# Editing a nanobody against the Ras-binding domain of A-Raf

Our target was the Ras-binding domain of the mouse serine/threonine kinase A-Raf.

Target sequence: GTVKVYLPNKQRTVVTVREGMSVYDSLDKALKVRGLNQDCCVVYRLIKGRKTVTAWDTAIAPLDGEELIVEVL

The site combined strand residues such as Val42, Tyr44 and Val53, a helix bearing Tyr24 and Asp25, and loops carrying Gln38, Asp39, Trp56, Asp57 and Leu73. Our binder was a nanobody, whose framework supports three variable loops, CDR1 to CDR3.

Starting sequence: QWQLVESGGGLVQAGGSLRLSCTASGFTFSDYMTGWYRQTAGNEREWVAFITRLGFTVYADSVKGRFTISRDNAKNTVYLQMNSLKPEDTAVYYCATLGGRGVRYPGSGTYWGQGTPVTVSS

In silico complex, binder last:
Amino acid sequence: GTVKVYLPNKQRTVVTVREGMSVYDSLDKALKVRGLNQDCCVVYRLIKGRKTVTAWDTAIAPLDGEELIVEVL
Amino acid sequence: QWQLVESGGGLVQAGGSLRLSCTASGFTFSDYMTGWYRQTAGNEREWVAFITRLGFTVYADSVKGRFTISRDNAKNTVYLQMNSLKPEDTAVYYCATLGGRGVRYPGSGTYWGQGTPVTVSS
């Protein structure tokens, strides 16, 4: 499975769902390449068109098929 | 033993104010991102406010301008100042950590309090 991720500057990526991994683990590389880290960003789950702040340590596997939004603070 | 304890909830008339507190024991709040959530019966918990390790704050649209999240590191406590309260703010309010620096495993940095009920009468 996969999770769609909306990144700053209208960029998008797709991360593969893996058991035992967090949202942080799944996005760490994408953030680092962009000079970002979890301390300078907030991650939201997109639920029925509304953003809900979620923890970076949220398990990625249950989010299969969902969308995440990362914004710079 | 790692605990989060909320306090400060109660009954208040519309237009009034309350300040909620969340005190951590067994760990240091400043190492974690912290948020407040609220829940009404039959609904999922709704995010309200969030403060980062570095002190940046973010608010849900429904509370912007009325609620302020803050942190007192000396007391290991996070606050939610709620002003201009409306009946629709009635809920059980929970504080939670949302992960810390270096947290890698699912759930390893997430802790929830037991909740403090807030009722806003019209």

Numbering runs sequentially along each chain. Every structure and outcome here was computed, and none was measured. Each mutant was made from the best design so far and compared with it.

## P106G

We begin in CDR3, where P106G removed a proline that rested against the target's Gly20, Met21, Ser22 and Ala59. Predicted binding stayed about level, and the edit was not kept. The glycine could not be placed reliably, but the proline's packing seemed dispensable.

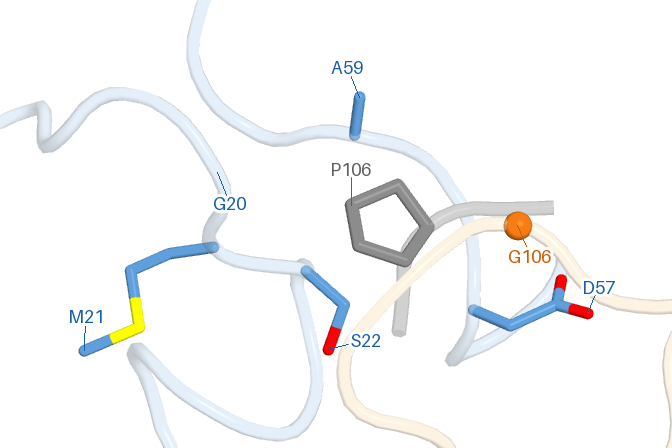
P106G near target Gly20, Met21, Ser22, Asp57 and Ala59, with the old side chain gray, the new orange and the target blue. These views use one predicted model apiece and draw its polar contacts as dashes; the text goes by what most predictions agree on, which may be fewer bonds.

## G100Q

G100Q replaced a CDR3 glycine whose backbone hydrogen-bonded to target Gln38. With it applied, modelled binding was greatly enhanced, and this mutant became the best design so far.

The glutamine packed against target Gln38 and hydrogen-bonded to Asp39. The binder also shifted: its Met33 moved from target Trp56 to Val42, and its Trp47 gained contacts with target Lys51 and Thr52. An amide probably suited this polar loop, though the repositioning may have contributed too.

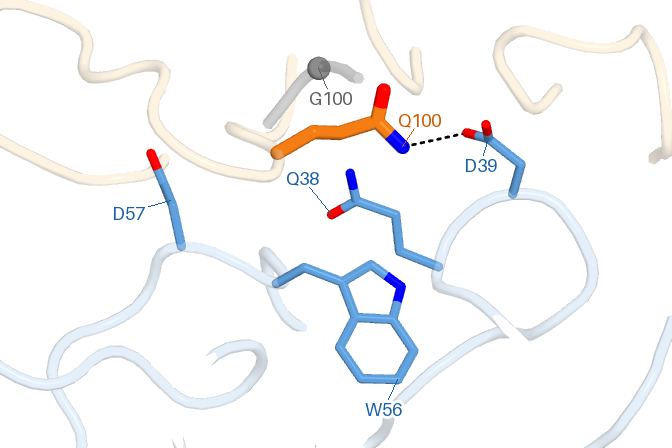
G100Q with target Gln38, Asp39, Trp56 and Asp57.

## T52N

Over in CDR2, T52N changed a threonine that only grazed target Asp39 and Leu73. The mutant was predicted to perform much like the best design so far, so threonine stayed. Asparagine hydrogen-bonded to the backbone of target Asp39, perhaps only repaying the cost of shedding water.

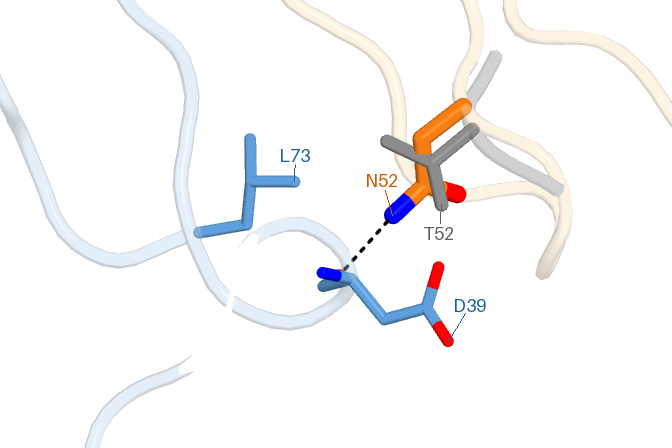
T52N beside target Asp39 and Leu73.

## V103R + T110I

V103R + T110I altered CDR3, where Val103 brushed target Asp57 and Thr110 by now had no stable contact. In silico, affinity improved, and both edits were carried forward.

Neither new residue engaged the target consistently, while binder Thr52 replaced Val58 against target Leu73. An added positive charge might have suited this acidic site, but the contacts did not explain the gain, and we cannot credit either edit alone.

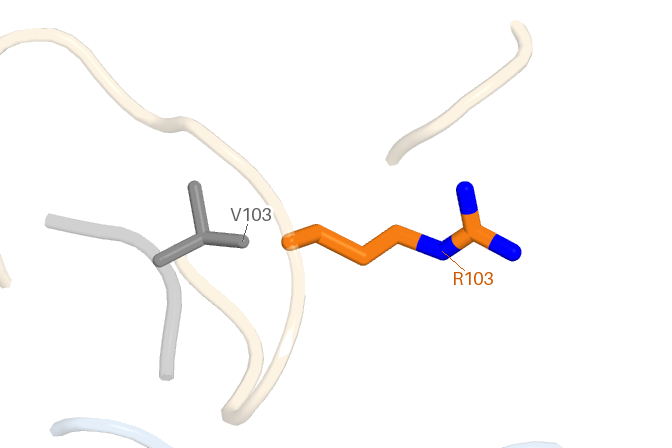
V103R, with no target residue near enough to draw.

## Q100R

Q100R exchanged the CDR3 glutamine that lay against target Gln38 and hydrogen-bonded to Asp39. Binding was expected to go down with this edit, so glutamine remained.

Arginine formed a salt bridge with target Asp39 and a backbone hydrogen bond with Asp57. But consider its neighbours: binder Gly99 lost its backbone bond to target Asp57, and binder Arg101 lost its links to target Asp25 and Gln38. Those losses probably outweighed the new bridge.

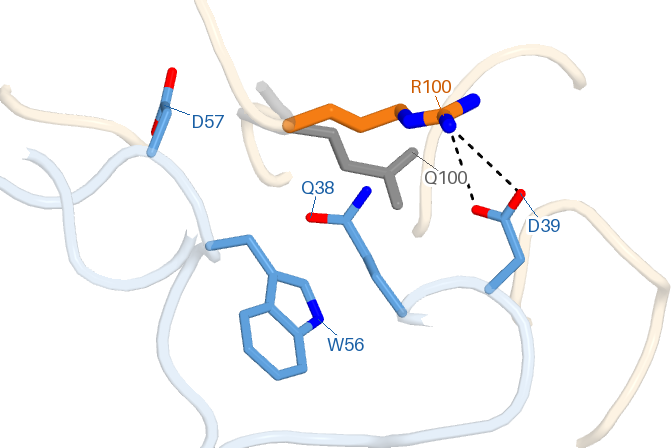
Q100R with target Gln38, Asp39, Trp56 and Asp57.

## T52N on a different background

T52N came up again, with this CDR2 threonine now packed against target Leu73. Predicted binding rose slightly, and the edit was kept.

Asparagine held that contact and hydrogen-bonded to the backbone of target Asp39. Binder Arg53 and Val58 gained packing on target Asp39 and Leu73, respectively. The small benefit may have depended on how the surrounding loop sat.

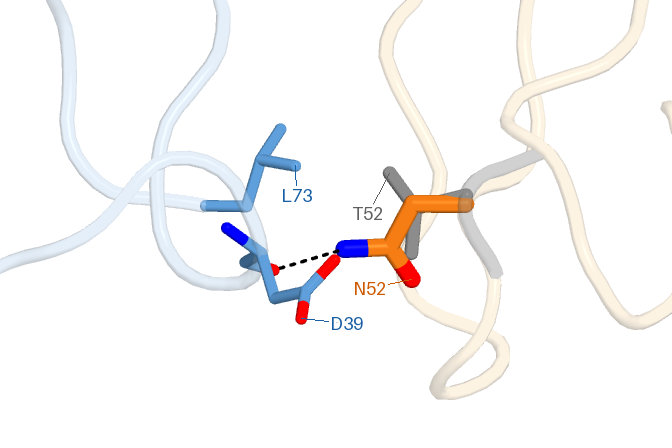
T52N with target Asp39 and Leu73.

## N52M

N52M replaced that same asparagine, which linked the backbone of target Asp39 with Leu73. With methionine there, modelled binding was reduced, and the edit was dropped.

Methionine lay against target Val42 and Leu73, but the hydrogen bond disappeared, as did the packing just gained by binder Arg53 and Val58. Despite new contacts elsewhere, the longer side chain probably disturbed the fit of CDR2.

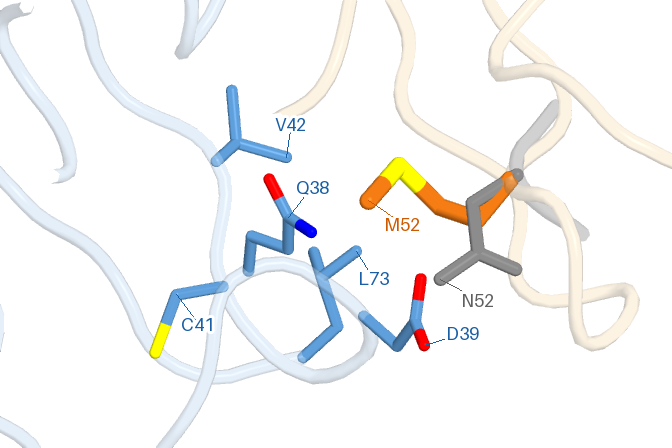
N52M among target Gln38, Asp39, Cys41, Val42 and Leu73.

## R53N + R101T

R53N + R101T changed two arginines. Arg53, in CDR2, formed a salt bridge with target Asp39. Arg101, in CDR3, formed one with target Asp25, leaned on Tyr24 and bonded through its backbone to Gln38. The mutant was predicted to underperform the best design so far by a wide margin, and was discarded.

Binder Asn53 scarcely reached target Asp39, binder Thr101 found no lasting partner, and the nanobody shifted. Losing charge pairing was the likely cause, though each edit's share remained unknown.

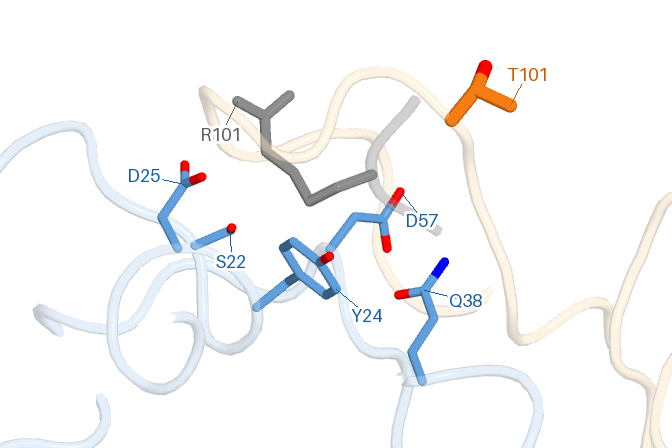
R101T with target Ser22, Tyr24, Asp25, Gln38 and Asp57.

## Y105F

Y105F took the hydroxyl off a CDR3 tyrosine that made only glancing contact with target Asp57. Computed affinity improved, and this mutant became the best design so far. Phenylalanine touched that aspartate just as lightly, so the contacts offered no explanation.

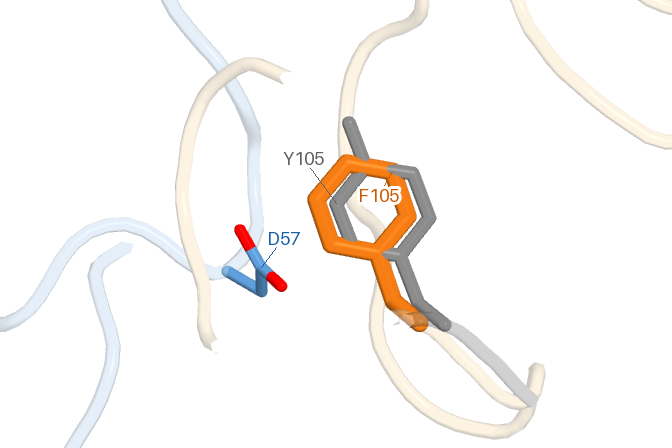
Y105F beside target Asp57.

## Q100G + S108D

Within CDR3, Q100G + S108D changed a glutamine packed against target Gln38 and a serine that skimmed target Asp57. With both applied, binding was expected to go down, and neither was kept.

Binder Gly100 made only faint contacts, while Asp108 bonded through its backbone to target Thr58. Binder Arg101 left target Tyr24 and Asp25 for Asp39, and binder Gly109 lost its bond to target Asp57. Either added flexibility or an acid near an acidic surface could have rearranged the loop.

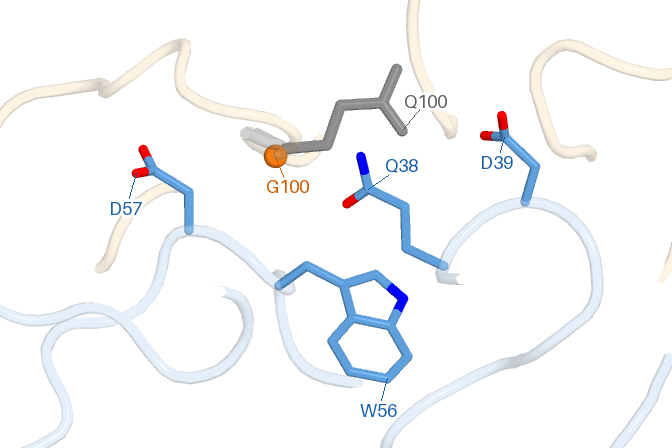
Q100G with target Gln38, Asp39, Trp56 and Asp57.

## S108N

S108N changed only that CDR3 serine at the fringe of target Asp57. Predicted binding stayed about level, and serine was retained. Asparagine merely brushed target Asp57 and Ala59, suggesting that a neutral polar side chain had little to do here.

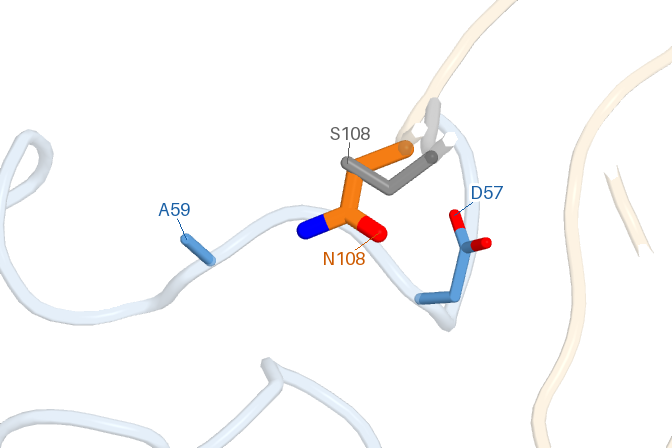
S108N near target Asp57 and Ala59.

## G99Y

Now consider G99Y, at a CDR3 glycine whose backbone hydrogen-bonded to the backbones of target Trp56 and Asp57. With this edit, modelled binding was sharply reduced, and glycine stayed.

Tyrosine packed against target Tyr24, Trp56 and Asp57, but the backbone bond to Asp57 was gone. Binder Arg53, Gln100 and Arg101 also lost their former packing. The ring probably wedged apart a closely fitted region, and its new contacts could not compensate.

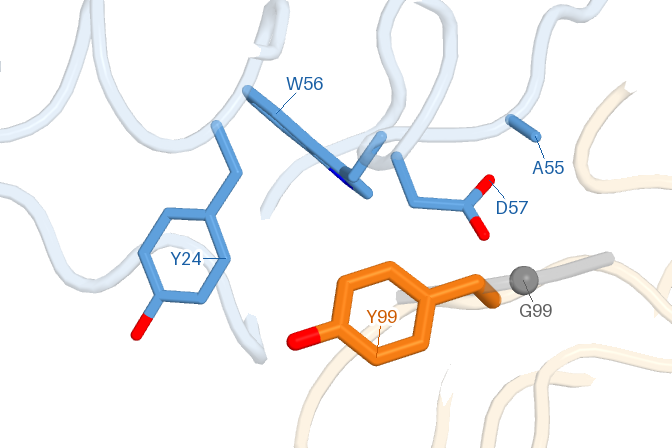
G99Y among target Tyr24, Ala55, Trp56 and Asp57.

## F105N

F105N replaced the CDR3 phenylalanine that lightly touched target Asp57. The mutant was predicted to perform like the best design so far, and was not adopted.

Asparagine was equally peripheral, although binder Arg101 and Arg103 gained salt bridges with target Asp28 and Asp39, respectively. An aromatic ring was apparently unnecessary, and why tyrosine had fared worse remained unclear.

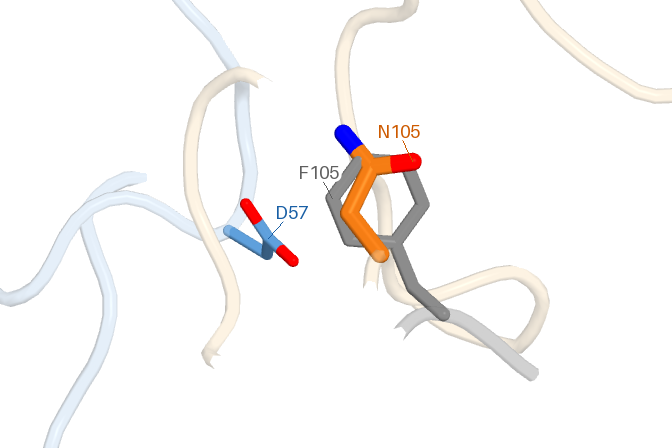
F105N beside target Asp57.

## N52T

N52T restored the original CDR2 residue where asparagine contacted target Leu73 and the backbone of Asp39. In silico, affinity was on par with the best design so far, which kept its asparagine.

Threonine retained the packing and lost the hydrogen bond. Taken with both T52N mutants, this suggested that the bond was worth little.

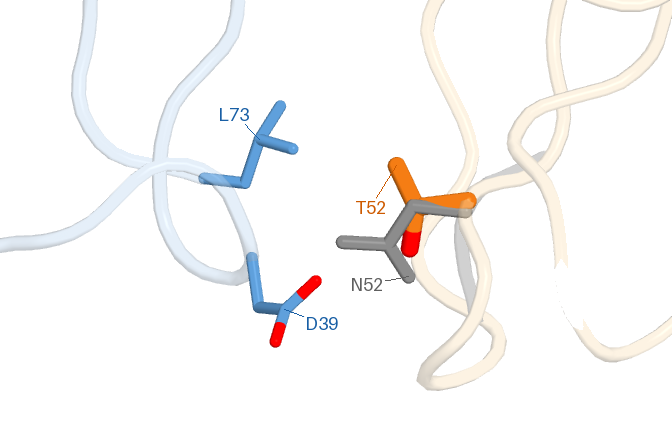
N52T with target Asp39 and Leu73.

## M33I

Turning to CDR1, M33I replaced a methionine resting on target Val42. Binding was expected to go down with isoleucine, so methionine stayed.

Isoleucine lost that contact and only grazed target Trp56, while binder Arg53 and Gln100 also lost packing. The shorter, branched side chain probably lacked methionine's reach and flexibility.

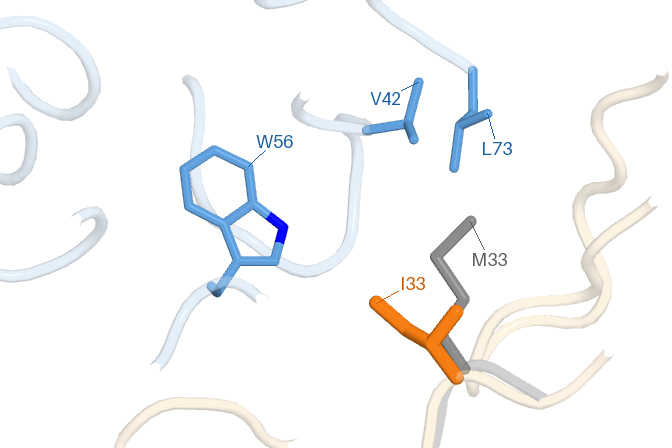
M33I with target Val42, Trp56 and Leu73.

## G99W

G99W put tryptophan in place of the CDR3 glycine paired with the backbones of target Trp56 and Asp57. Predicted binding dropped steeply, and the edit was rejected.

Tryptophan kept the bond to target Trp56, but only packed against Asp57, and binder Arg101 lost its salt bridge with target Asp25. As with tyrosine, bulk seemed to prevent the two backbones from pairing fully.

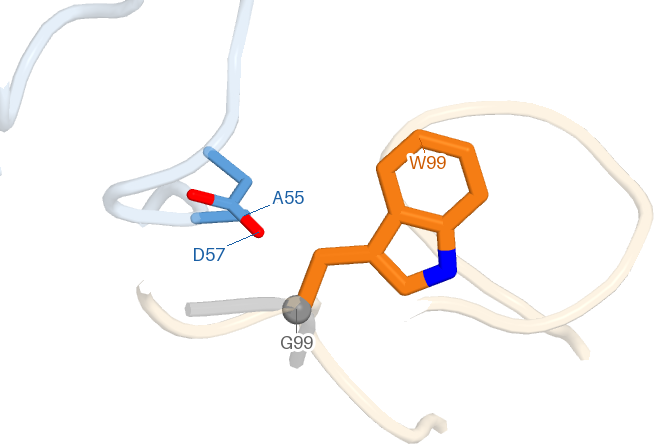
G99W beside target Ala55 and Asp57.

## G100Q + V103R + T110I + T52N + Y105F

The best design overall carried these five edits. It was predicted to bind far better than the starting nanobody, and its interface was modelled with confidence.

Final sequence: QWQLVESGGGLVQAGGSLRLSCTASGFTFSDYMTGWYRQTAGNEREWVAFINRLGFTVYADSVKGRFTISRDNAKNTVYLQMNSLKPEDTAVYYCATLGQRGRRFPGSGIYWGQGTPVTVSS

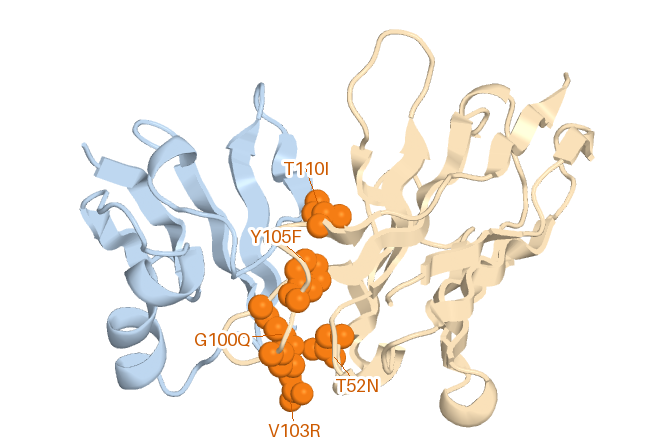
The whole final complex, with the target pale blue, the binder pale orange and the side chains that differ from the start as orange spheres.

So what does this target want from a binder? The predictions favored a CDR3 lying close against it: glycine at 99 to pair with the backbones of target Trp56 and Asp57, and glutamine at 100 against target Gln38. They also favored binder Arg53 and Arg101 opposite target Asp39 and Asp25, though these arginines were only removed together.

At binder position 33 they favored a long, flexible methionine reaching target Val42, and at 52 a compact polar residue, asparagine or threonine. Binder Tyr37, Trp47 and Phe50 met the target's strands around Val53, and binder Phe56 and Val58 covered target Leu73, but none was varied. At the binder's periphery, Arg103 with Ile110 helped, as did replacing Tyr105 with phenylalanine, for reasons the contacts left open.

The predictions argued against large rings at binder position 99, arginine or glycine at 100, methionine at 52, isoleucine at 33, and removing both salt-bridging arginines. Several of those edits made attractive contacts while their neighbours lost others, so judge each edit by what happens across the whole interface.